# An antibody Fv against a HoxE domain, mutation by mutation

## The starting design

The starting design is an antibody Fv modelled against the bidirectional hydrogenase complex protein HoxE domain protein from Bacillota.

Target sequence: MMTINICIGSACHLKGSYNVVSELQEMIEESGLGDRVELTGVFCLGHCTDAVSVQIGDEVFSVNTDNVGEFFKNQVLAKI

Starting design: VH: QVQLVQSGAEVKKPGSSVKVSCKASGGTSPAYAISWVRQAPGQGLEYLGYILSGNGRTRYNQKFKGRVTITADKSTSTAYMELSSLRSEDTAVYYCARAEIDLRRFEIGFYWGQGTMVTVSS VL: DVVMTQSPLSLPVTLGQPASISCRSSQSLVNKYDYFFFYWFQQRPGQSPRRLIYKVSNRSSGVPDRFSGSGSGTDFTLKISRVEAEDVGVYYCMQMLNDQWTFGQGTKLEIK

Here is the predicted structure of the unmutated complex.
């Protein structure tokens, strides 16, 4: 089970966390990964990024609607 | 359902400290914040600060200028708020409130404790 | 810092009549994604606050449909279409910009 933590605090909300959450949920469903990947919302990851802060394990990524597909491919599909 | 139970009422002298506890039962969300809010008699709600469940990060309302300390004990599911250097103006009902993330609805749920009356009188 | 300003602060209403409460934010609370963490709380006499409206216009579970929220930018409104006796209490707007909670001053609704 891979857990993806997504910041939904007010700063990340202003950076588009709703849209990032929606796209990741859709990609997980379309890939048939609902029993292997879990999305979890968090208030703060302790890291400032230019976009939405997303964490897998100890690693934090900066994700927006432009790069969420590449993020899913490289950090989710490639590592599951 | 999440339930928050706070410690009992306290009467304190000016210059002393008070520590209010907030014990949670129920709740399934791994990600939440415990916020503290007070209400002086006949007055509105005033935010004091929060602690996050995941990393223990705290943030305080600057108005209290280092008089507030918020902590948590994960093993007992209990958060604490300590207010030092008490003044008569600190007489209030102190509430804890738990904010939980519901990612499927992209919303935040709120659960409030019953309140703790703190009276500061000489 | 965000300041939330409510109007009116005292609202006497005749049973069965409408009521309206305004909340103005010193900073815009709506971004290009349309919603921000903006709430209305109700505090009945002697009780803890409870969430009434979230995301500007969504009613919490168990809140009657006579309550509605609206607004955008800096101006938000809570309406009660027909005030009932159990609606007595204080109403607060609240926002979570920068993860800090900011409340309006409160509007005390009374039956006259």
């Amino acid at each position: 089970m891979m857990t993806i933590n997504i910041c939904i605090g007010s700063a990340c909300h202003l950076k588009g966390s709703y849209n990032v959450v929606s796209e990741l949920q859709e990609m997980i469903e379309e890939s048939g990964l609902g029993d292997r990947v879990e999305l979890t919302g968090v208030f703060c990851l302790g890291h400032c990024t230019d976009a939405v802060s997303v964490q897998i394990g100890d690693e934090v990524f900066s994700v927006n609607t432009d790069n969420v597909g590449e993020f899913f491919k490289n950090q989710v599909l490639a590592k599951i | 359902q999440v339930q928050l139970v706070q410690s009992g009422a306290e009467v304190k002298k000016p210059g002393s400290s008070v520590k209010v506890s907030c014990k949670a039962s129920g709740g399934t969300s791994p990600a939440y914040a415990i916020s503290w809010v007070r209400q002086a008699p006949g007055q509105g709600l005033e935010y004091l600060g929060y602690i996050l469940s995941g990393n223990g990060r705290t943030r305080y309302n600057q108005k209290f200028k280092g008089r507030v300390t918020i902590t948590a004990d994960k093993s007992t599911s209990t958060a604490y708020m300590e207010l030092s250097s008490l003044r008569s103006e600190d007489t209030a009902v102190y509430y804890c409130a738990r904010a939980e993330i519901d990612l499927r609805r992209f919303e935040i749920g709120f659960y409030w404790g019953q309140g703790t009356m703190v009276t500061v009188s000489s | 810092d965000v300041v939330m300003t409510q109007s009116p602060l005292s609202l006497p209403v005749t049973l069965g009549q409408p009521a309206s409460i305004s909340c103005r934010s010193s900073q815009s609370l709506v971004n290009k994604y349309d919603y921000f963490f903006f709430y209305w709380f109700q505090q009945r006499p002697g009780q803890s606050p409870r969430r009434l409206i979230y995301k500007v216009s969504n009613r919490s579970s168990g809140v009657p449909d006579r309550f509605s929220g609206s607004g955008s930018g800096t101006d938000f409104t809570l309406k009660i279409s027909r005030v009932e006796a159990e609606d007595v209490g204080v109403y607060y707007c609240m926002q979570m910009l920068n993860d800090q909670w900011t409340f309006g001053q409160g509007t005390k609704l009374e039956i006259k």

Residues are numbered sequentially along each chain, and binder residues carry the prefix VH or VL.

The heavy chain gathers around target F43, a loop residue met by VH A33, L52, A99, I101 and I108. In CDR-H3, VH L103 lies against helical target V21 and the strand from L39 to G41, while VH F106 rests on target Y18. The light chain covers the area around target S10 and H13, using VL F37 for packing and VL M96 and D99 for hydrogen bonds.

All structures and outcomes here come from comparing computed models of the complex, not from measurement. Each trial is judged against the best design so far, called the working design.

## Trial 1: VH L103K

With VH L103K, the binder ends up with worse predicted binding. The leucine sits against target V21, L39, T40 and G41, whereas the lysine variant cannot be placed reliably. Burying a charge on this largely nonpolar patch is probably costly, and the leucine stays.

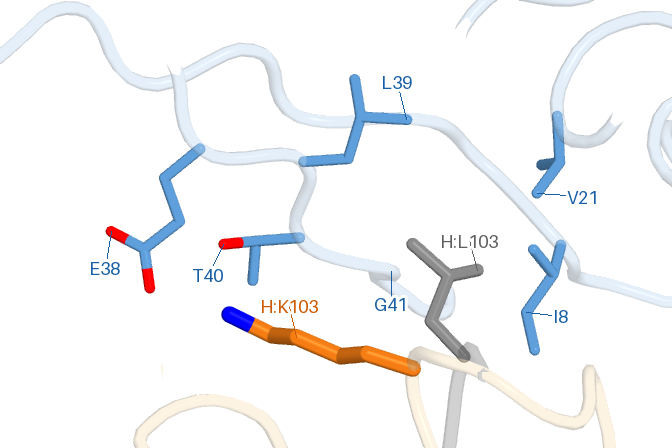
VH L103K laid onto the earlier design's pose near target V21 and L39 to G41, with the old side chain gray, the new one orange and target residues blue. Only one of the repeated predictions is pictured each time, with dashes for its possible hydrogen bonds; a bond that most other predictions lack is treated as absent in the text.

## Trial 2: VH Y32W, VH I101L and VL L97T

Together, VH Y32W, VH I101L and VL L97T appear detrimental to predicted binding. VH I101 fits against target I8 and G41 to F43, while VH Y32 only grazes target F43, and VL L97 target S10. Reshaping the well-engaged isoleucine is a plausible cause, but the variant's pose is uncertain and no mutation is isolated. None is kept.

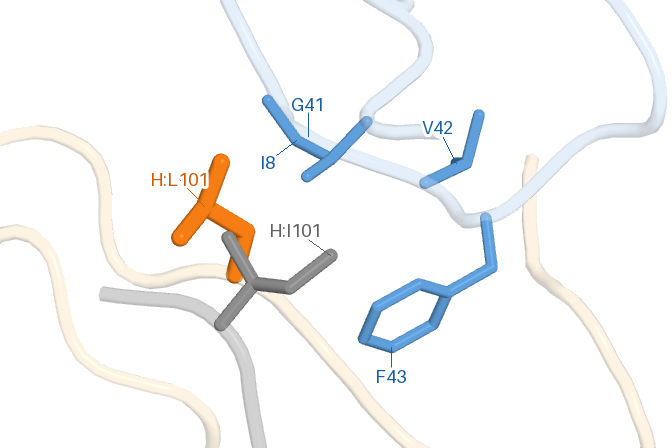
VH I101L beside target I8, G41, V42 and F43.

## Trial 3: VH I108L

For VH I108L, predicted binding moves in neither direction. Both side chains reach from CDR-H3 to target F43, so this contact seems to tolerate different branching in a hydrophobic residue of the same size. The working design keeps isoleucine.

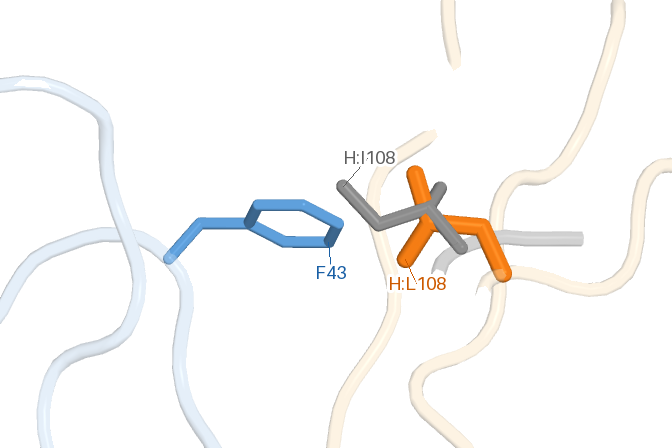
VH I108L beside target F43.

## Trial 4: VH R104Y

Under VH R104Y, interaction with the target is predicted to be essentially unaffected. The CDR-H3 arginine only brushes target Q25, and tyrosine finds no lasting contact, so little seems to be lost or gained. Arginine stays.

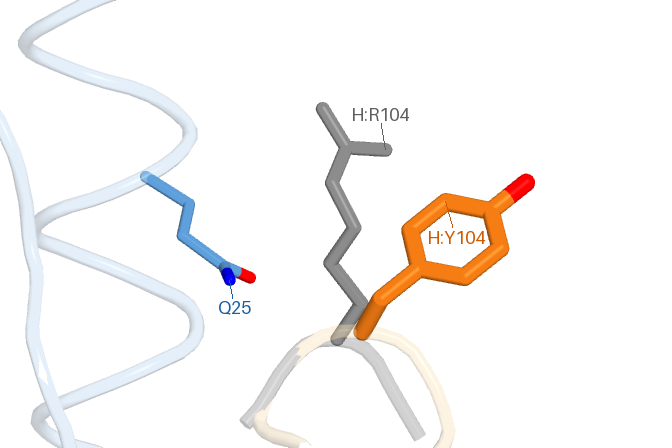
VH R104Y near target Q25.

## Trial 5: VH F106W

When VH F106W is applied, binding is expected to strengthen. Phenylalanine rests on target Y18, while tryptophan also reaches I8 and L14. Its larger ring system probably fills this hydrophobic surface more completely.

Elsewhere, VL Y33 and F37 gain contact with target L14, VH L52 and R57 leave target C44, and VL D99 loses a hydrogen bond to the backbone of target S10. This variant becomes the working design.

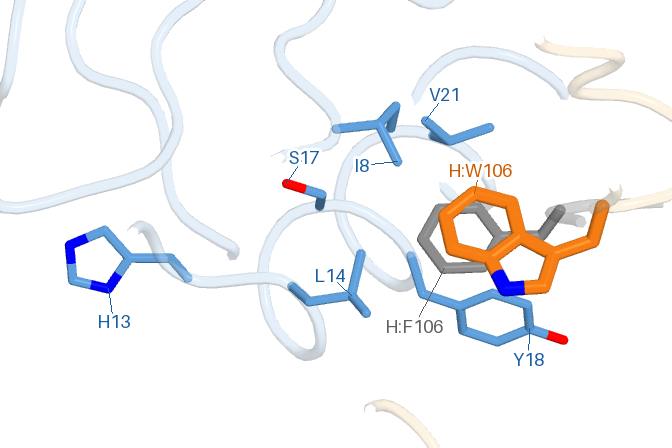
VH F106W among target I8, H13, L14, S17, Y18 and V21.

## Trial 6: VH G54V

If VH G54V is made, the binder is predicted to bind about equally well. The CDR-H2 glycine has no stable contact, and valine merely skims target N5, V42, L45 and Q55. VH N55 gains a hydrogen bond to the backbone of target L45, VH R57 meets target G46, and VH W106 trades target L14 for V21. These shifts bring no clear net benefit, and the mutation is not adopted here.

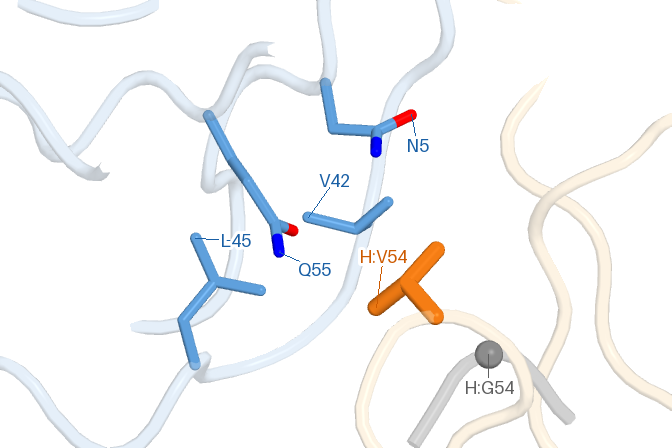
VH G54V near target N5, V42, L45 and Q55.

## Trial 7: VH L103D, VL Y33Q and VL M96K

As for VH L103D, VL Y33Q and VL M96K, the binder ends up far worse in predicted binding. Beforehand, VH L103 touches target I8, V21 and L39 to G41; VL Y33 touches target L14, K15 and Y18; and VL M96 touches target F43. Afterwards there is no trustworthy pose. Making these packing residues polar or charged probably removes hydrophobic contact, though the blame cannot be divided. All are discarded.

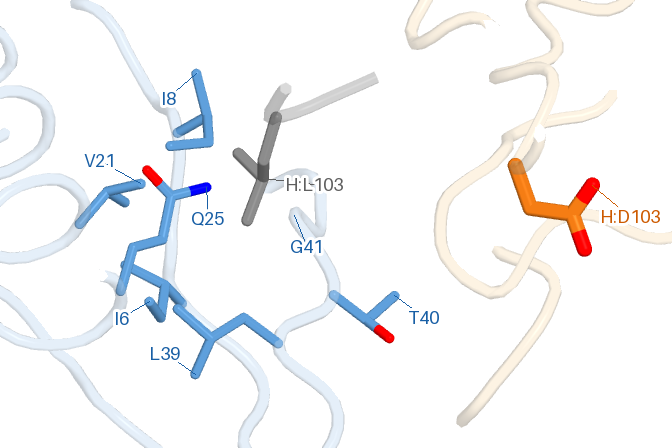
VH L103D laid onto the earlier design's pose near target I8, V21 and L39 to G41.

## Trial 8: VL D34L

VL D34L appears inconsequential for predicted binding. The CDR-L1 aspartate hardly reaches target L14, while leucine settles against S10 and L14. VH W106 gains target H13 and V21, and VL F36 gains target H13. However, VH W106 and VL Y33 lose target L14, and VH L103 loses target I8. Gains and losses may cancel, and the working design is unchanged.

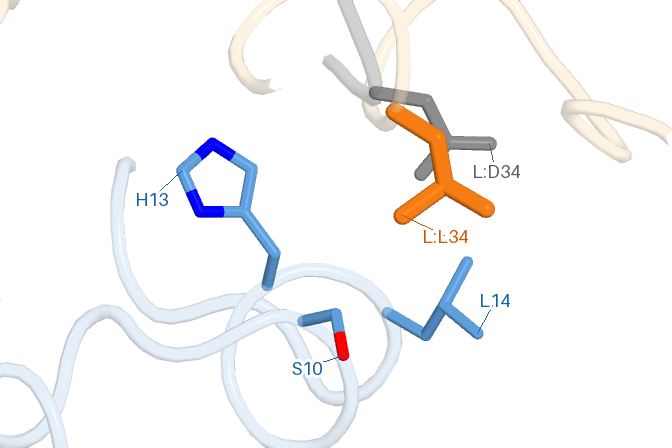
VL D34L beside target S10, H13 and L14.

## Trial 9: VH I108T

For VH I108T, the predicted direction of binding is downward. Isoleucine presses against target F43, which the smaller, more polar threonine scarcely reaches, although VH W106 gains target V21. Since leucine is tolerated here, the position seems to need a sizeable nonpolar side chain. Isoleucine stays.

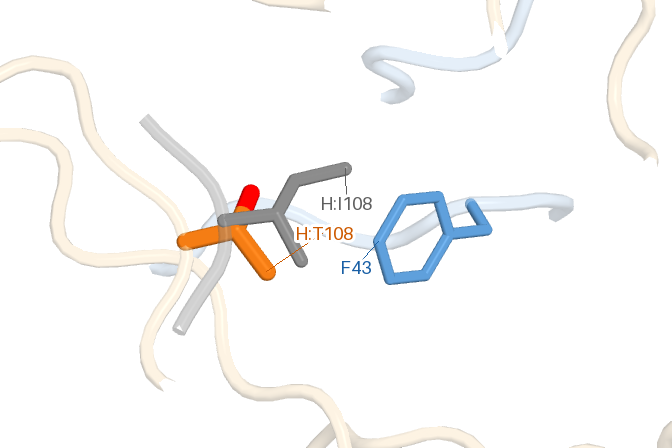
VH I108T beside target F43.

## Trial 10: VH G54V, VL Y33E and VL D34L

With VH G54V, VL Y33E and VL D34L combined, interaction with the target is predicted to be favoured. VH V54 now lies against target V42, and VL L34 against target S10 and L14. VL E33 gives up the tyrosine's contacts with target L14, K15 and Y18 and only grazes H13. VH W106 exchanges target L14 for H13 and V21, among other nearby shifts.

VH G54V and VL D34L each change little alone, and VL Y33E is not tested alone, so the gain could come from the glutamate or from the combination. All three enter the working design.

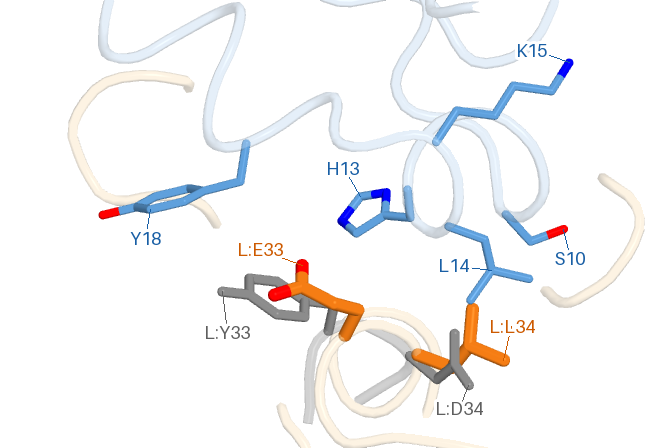
VL Y33E and VL D34L near target S10, H13, L14, K15 and Y18.

## Trial 11: VH W106L

When VH W106L is applied, binding is expected to weaken sharply. Tryptophan spans target I8, H13, S17, Y18 and V21, while leucine holds no lasting contact, probably because it is too small to bridge them. New contacts elsewhere, including hydrogen bonds from VH N55 and VL E33, do not compensate. Tryptophan stays.

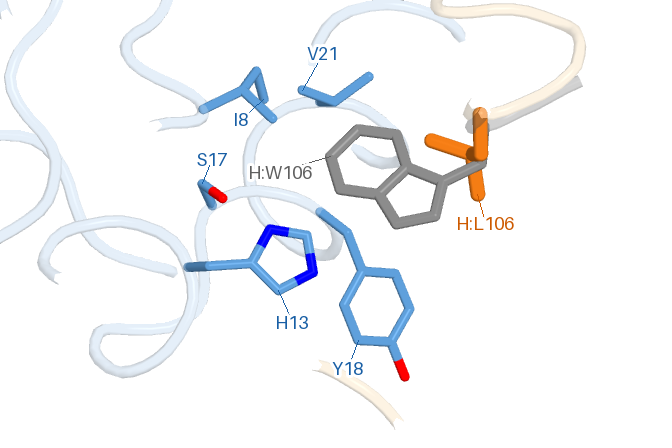
VH W106L among target I8, H13, S17, Y18 and V21.

## Trial 12: VH L52E

If VH L52E is made, the binder is predicted to bind better. In the working design, this CDR-H2 leucine lies against target F43 and C44. Glutamate contacts target V42 and F43 and also forms hydrogen bonds to the backbone of F43 and C44. A carboxylate can accept hydrogen bonds from backbone NH groups, which may explain why a charge suits this otherwise hydrophobic spot. The mutation is carried forward.

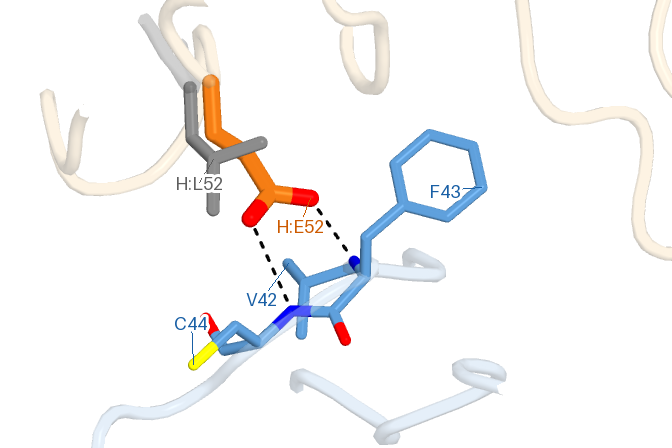
VH L52E beside target V42, F43 and C44.

## Trial 13: VH W106F

As for VH W106F, the binder ends up with much weaker predicted binding. Phenylalanine keeps target I8, H13, Y18 and V21 but loses S17. That modest change in contacts does not explain so large a drop, though the smaller ring may fill the site less snugly. Tryptophan is retained.

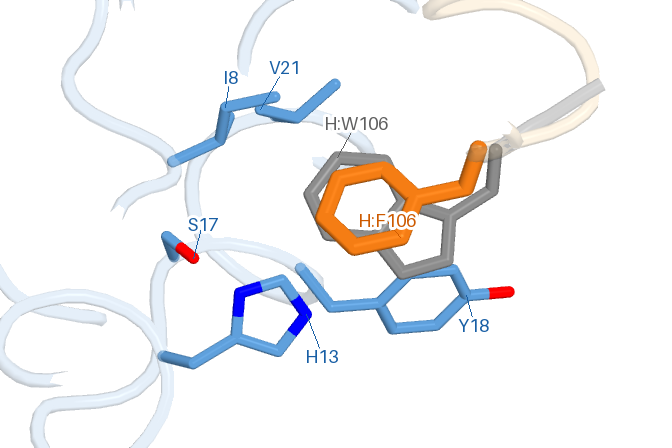
VH W106F among target I8, H13, S17, Y18 and V21.

## Trial 14: VH E52R

VH E52R appears detrimental to modelled binding. Arginine only brushes target C44, and the glutamate's backbone hydrogen bonds vanish, as expected if this site needs an acceptor. VH A33 loses target F43, VH V54 loses target V42, and VH N55 loses its hydrogen bond to target C44. A new salt bridge between VH R104 and target E29 is not enough, so glutamate stays.

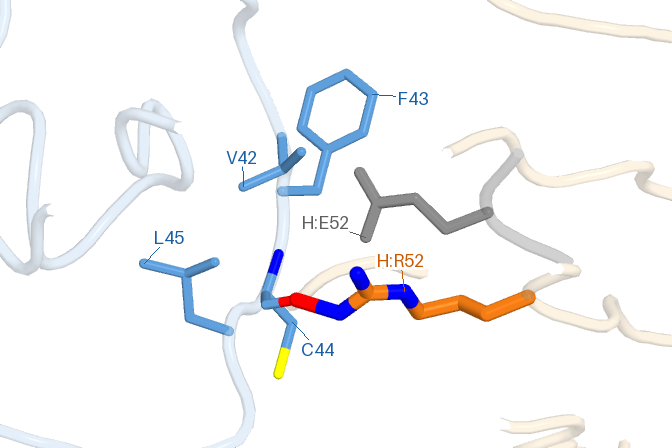
VH E52R near target V42, F43, C44 and L45.

## Trial 15: VH L103Y

For VH L103Y, predicted binding heads steeply downward. Tyrosine keeps target V21 but loses the strand from L39 to G41. VH I101 also loses target V42, and VL L34 loses target S10. Taken with the lysine result, this suggests a site that needs both compact size and nonpolar character. Leucine is retained.

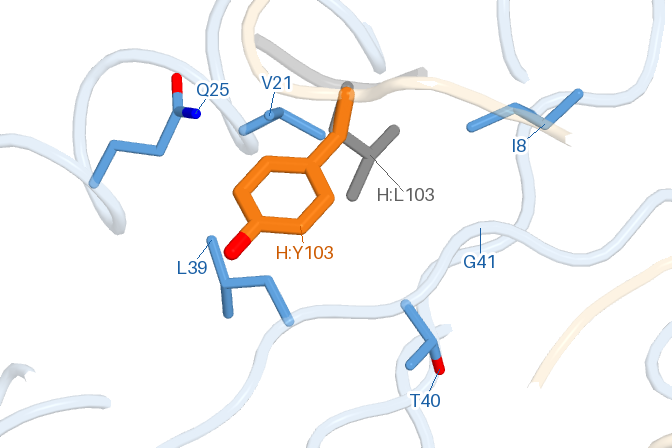
VH L103Y near target I8, V21, Q25 and L39 to G41.

## Trial 16: VH W106I

Under VH W106I, interaction with the target is predicted to be strongly disfavoured. Of the tryptophan's broad footprint, isoleucine keeps only target Y18, and VH I101 loses target V42. As with leucine and phenylalanine, hydrophobicity alone seems unable to replace the wide indole ring. The mutation is dropped.

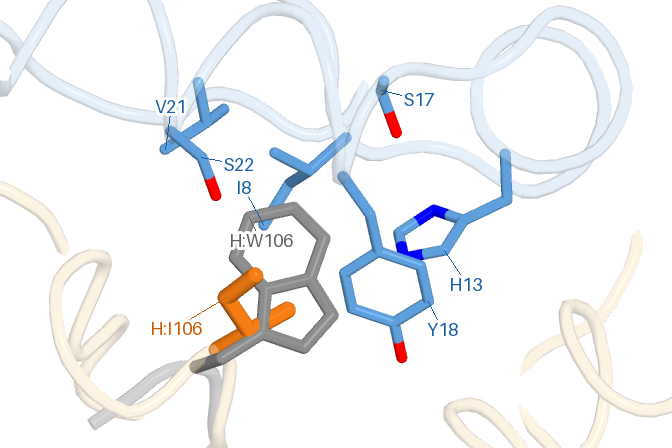
VH W106I among target I8, H13, S17, Y18 and V21.

## Trial 17: VH R59I

When VH R59I is applied, binding is expected to stay much the same. Neither side chain at this CDR-H2 position holds a contact with the target, which probably explains the indifference. Arginine stays.

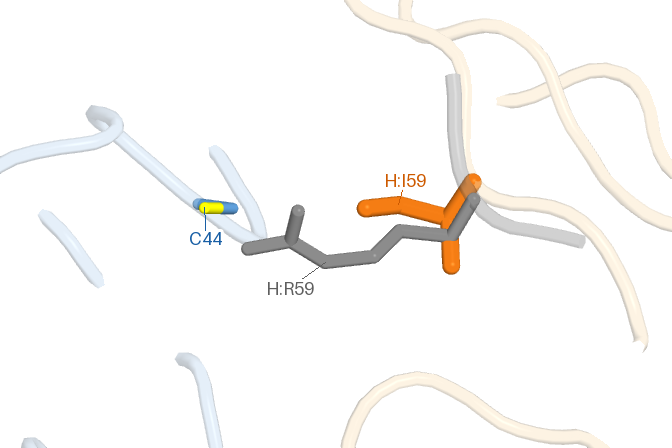
VH R59I with target C44.

## The final design

The best design overall is the one from trial 12. It carries VH L52E, G54V and F106W with VL Y33E and D34L. It is predicted to bind far better than the start, and its interface is modelled with confidence.

Final design: VH: QVQLVQSGAEVKKPGSSVKVSCKASGGTSPAYAISWVRQAPGQGLEYLGYIESVNGRTRYNQKFKGRVTITADKSTSTAYMELSSLRSEDTAVYYCARAEIDLRRWEIGFYWGQGTMVTVSS VL: DVVMTQSPLSLPVTLGQPASISCRSSQSLVNKELYFFFYWFQQRPGQSPRRLIYKVSNRSSGVPDRFSGSGSGTDFTLKISRVEAEDVGVYYCMQMLNDQWTFGQGTKLEIK

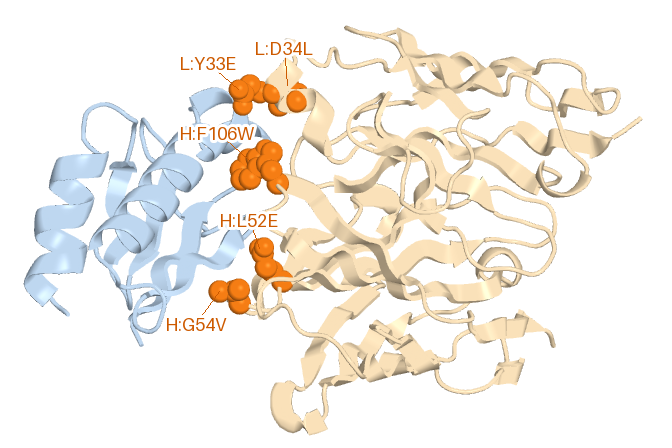
The whole final complex, with the target pale blue, the binder pale orange and the side chains that differ from the start as orange spheres.

## What this target wants from a binder

The predictions favour a closely fitted hydrophobic CDR-H3. Tryptophan at VH 106 covers target I8 and the helical surface of H13, S17, Y18 and V21. Leucine at VH 103 fits between target V21 and the strand from L39 to G41. VH I101 and an isoleucine or leucine at VH 108 meet target F43.

Beside this core, they favour a hydrogen-bond acceptor, glutamate, at VH 52 for the backbone of target F43 and C44. VH V54, VL E33 and VL L34 are favoured as a set, while the changes tried at VH 59 and VH 104 matter little.

The predictions argue against anything smaller than tryptophan at VH 106, a charged or bulky aromatic residue at VH 103, a small polar residue at VH 108, and arginine at VH 52.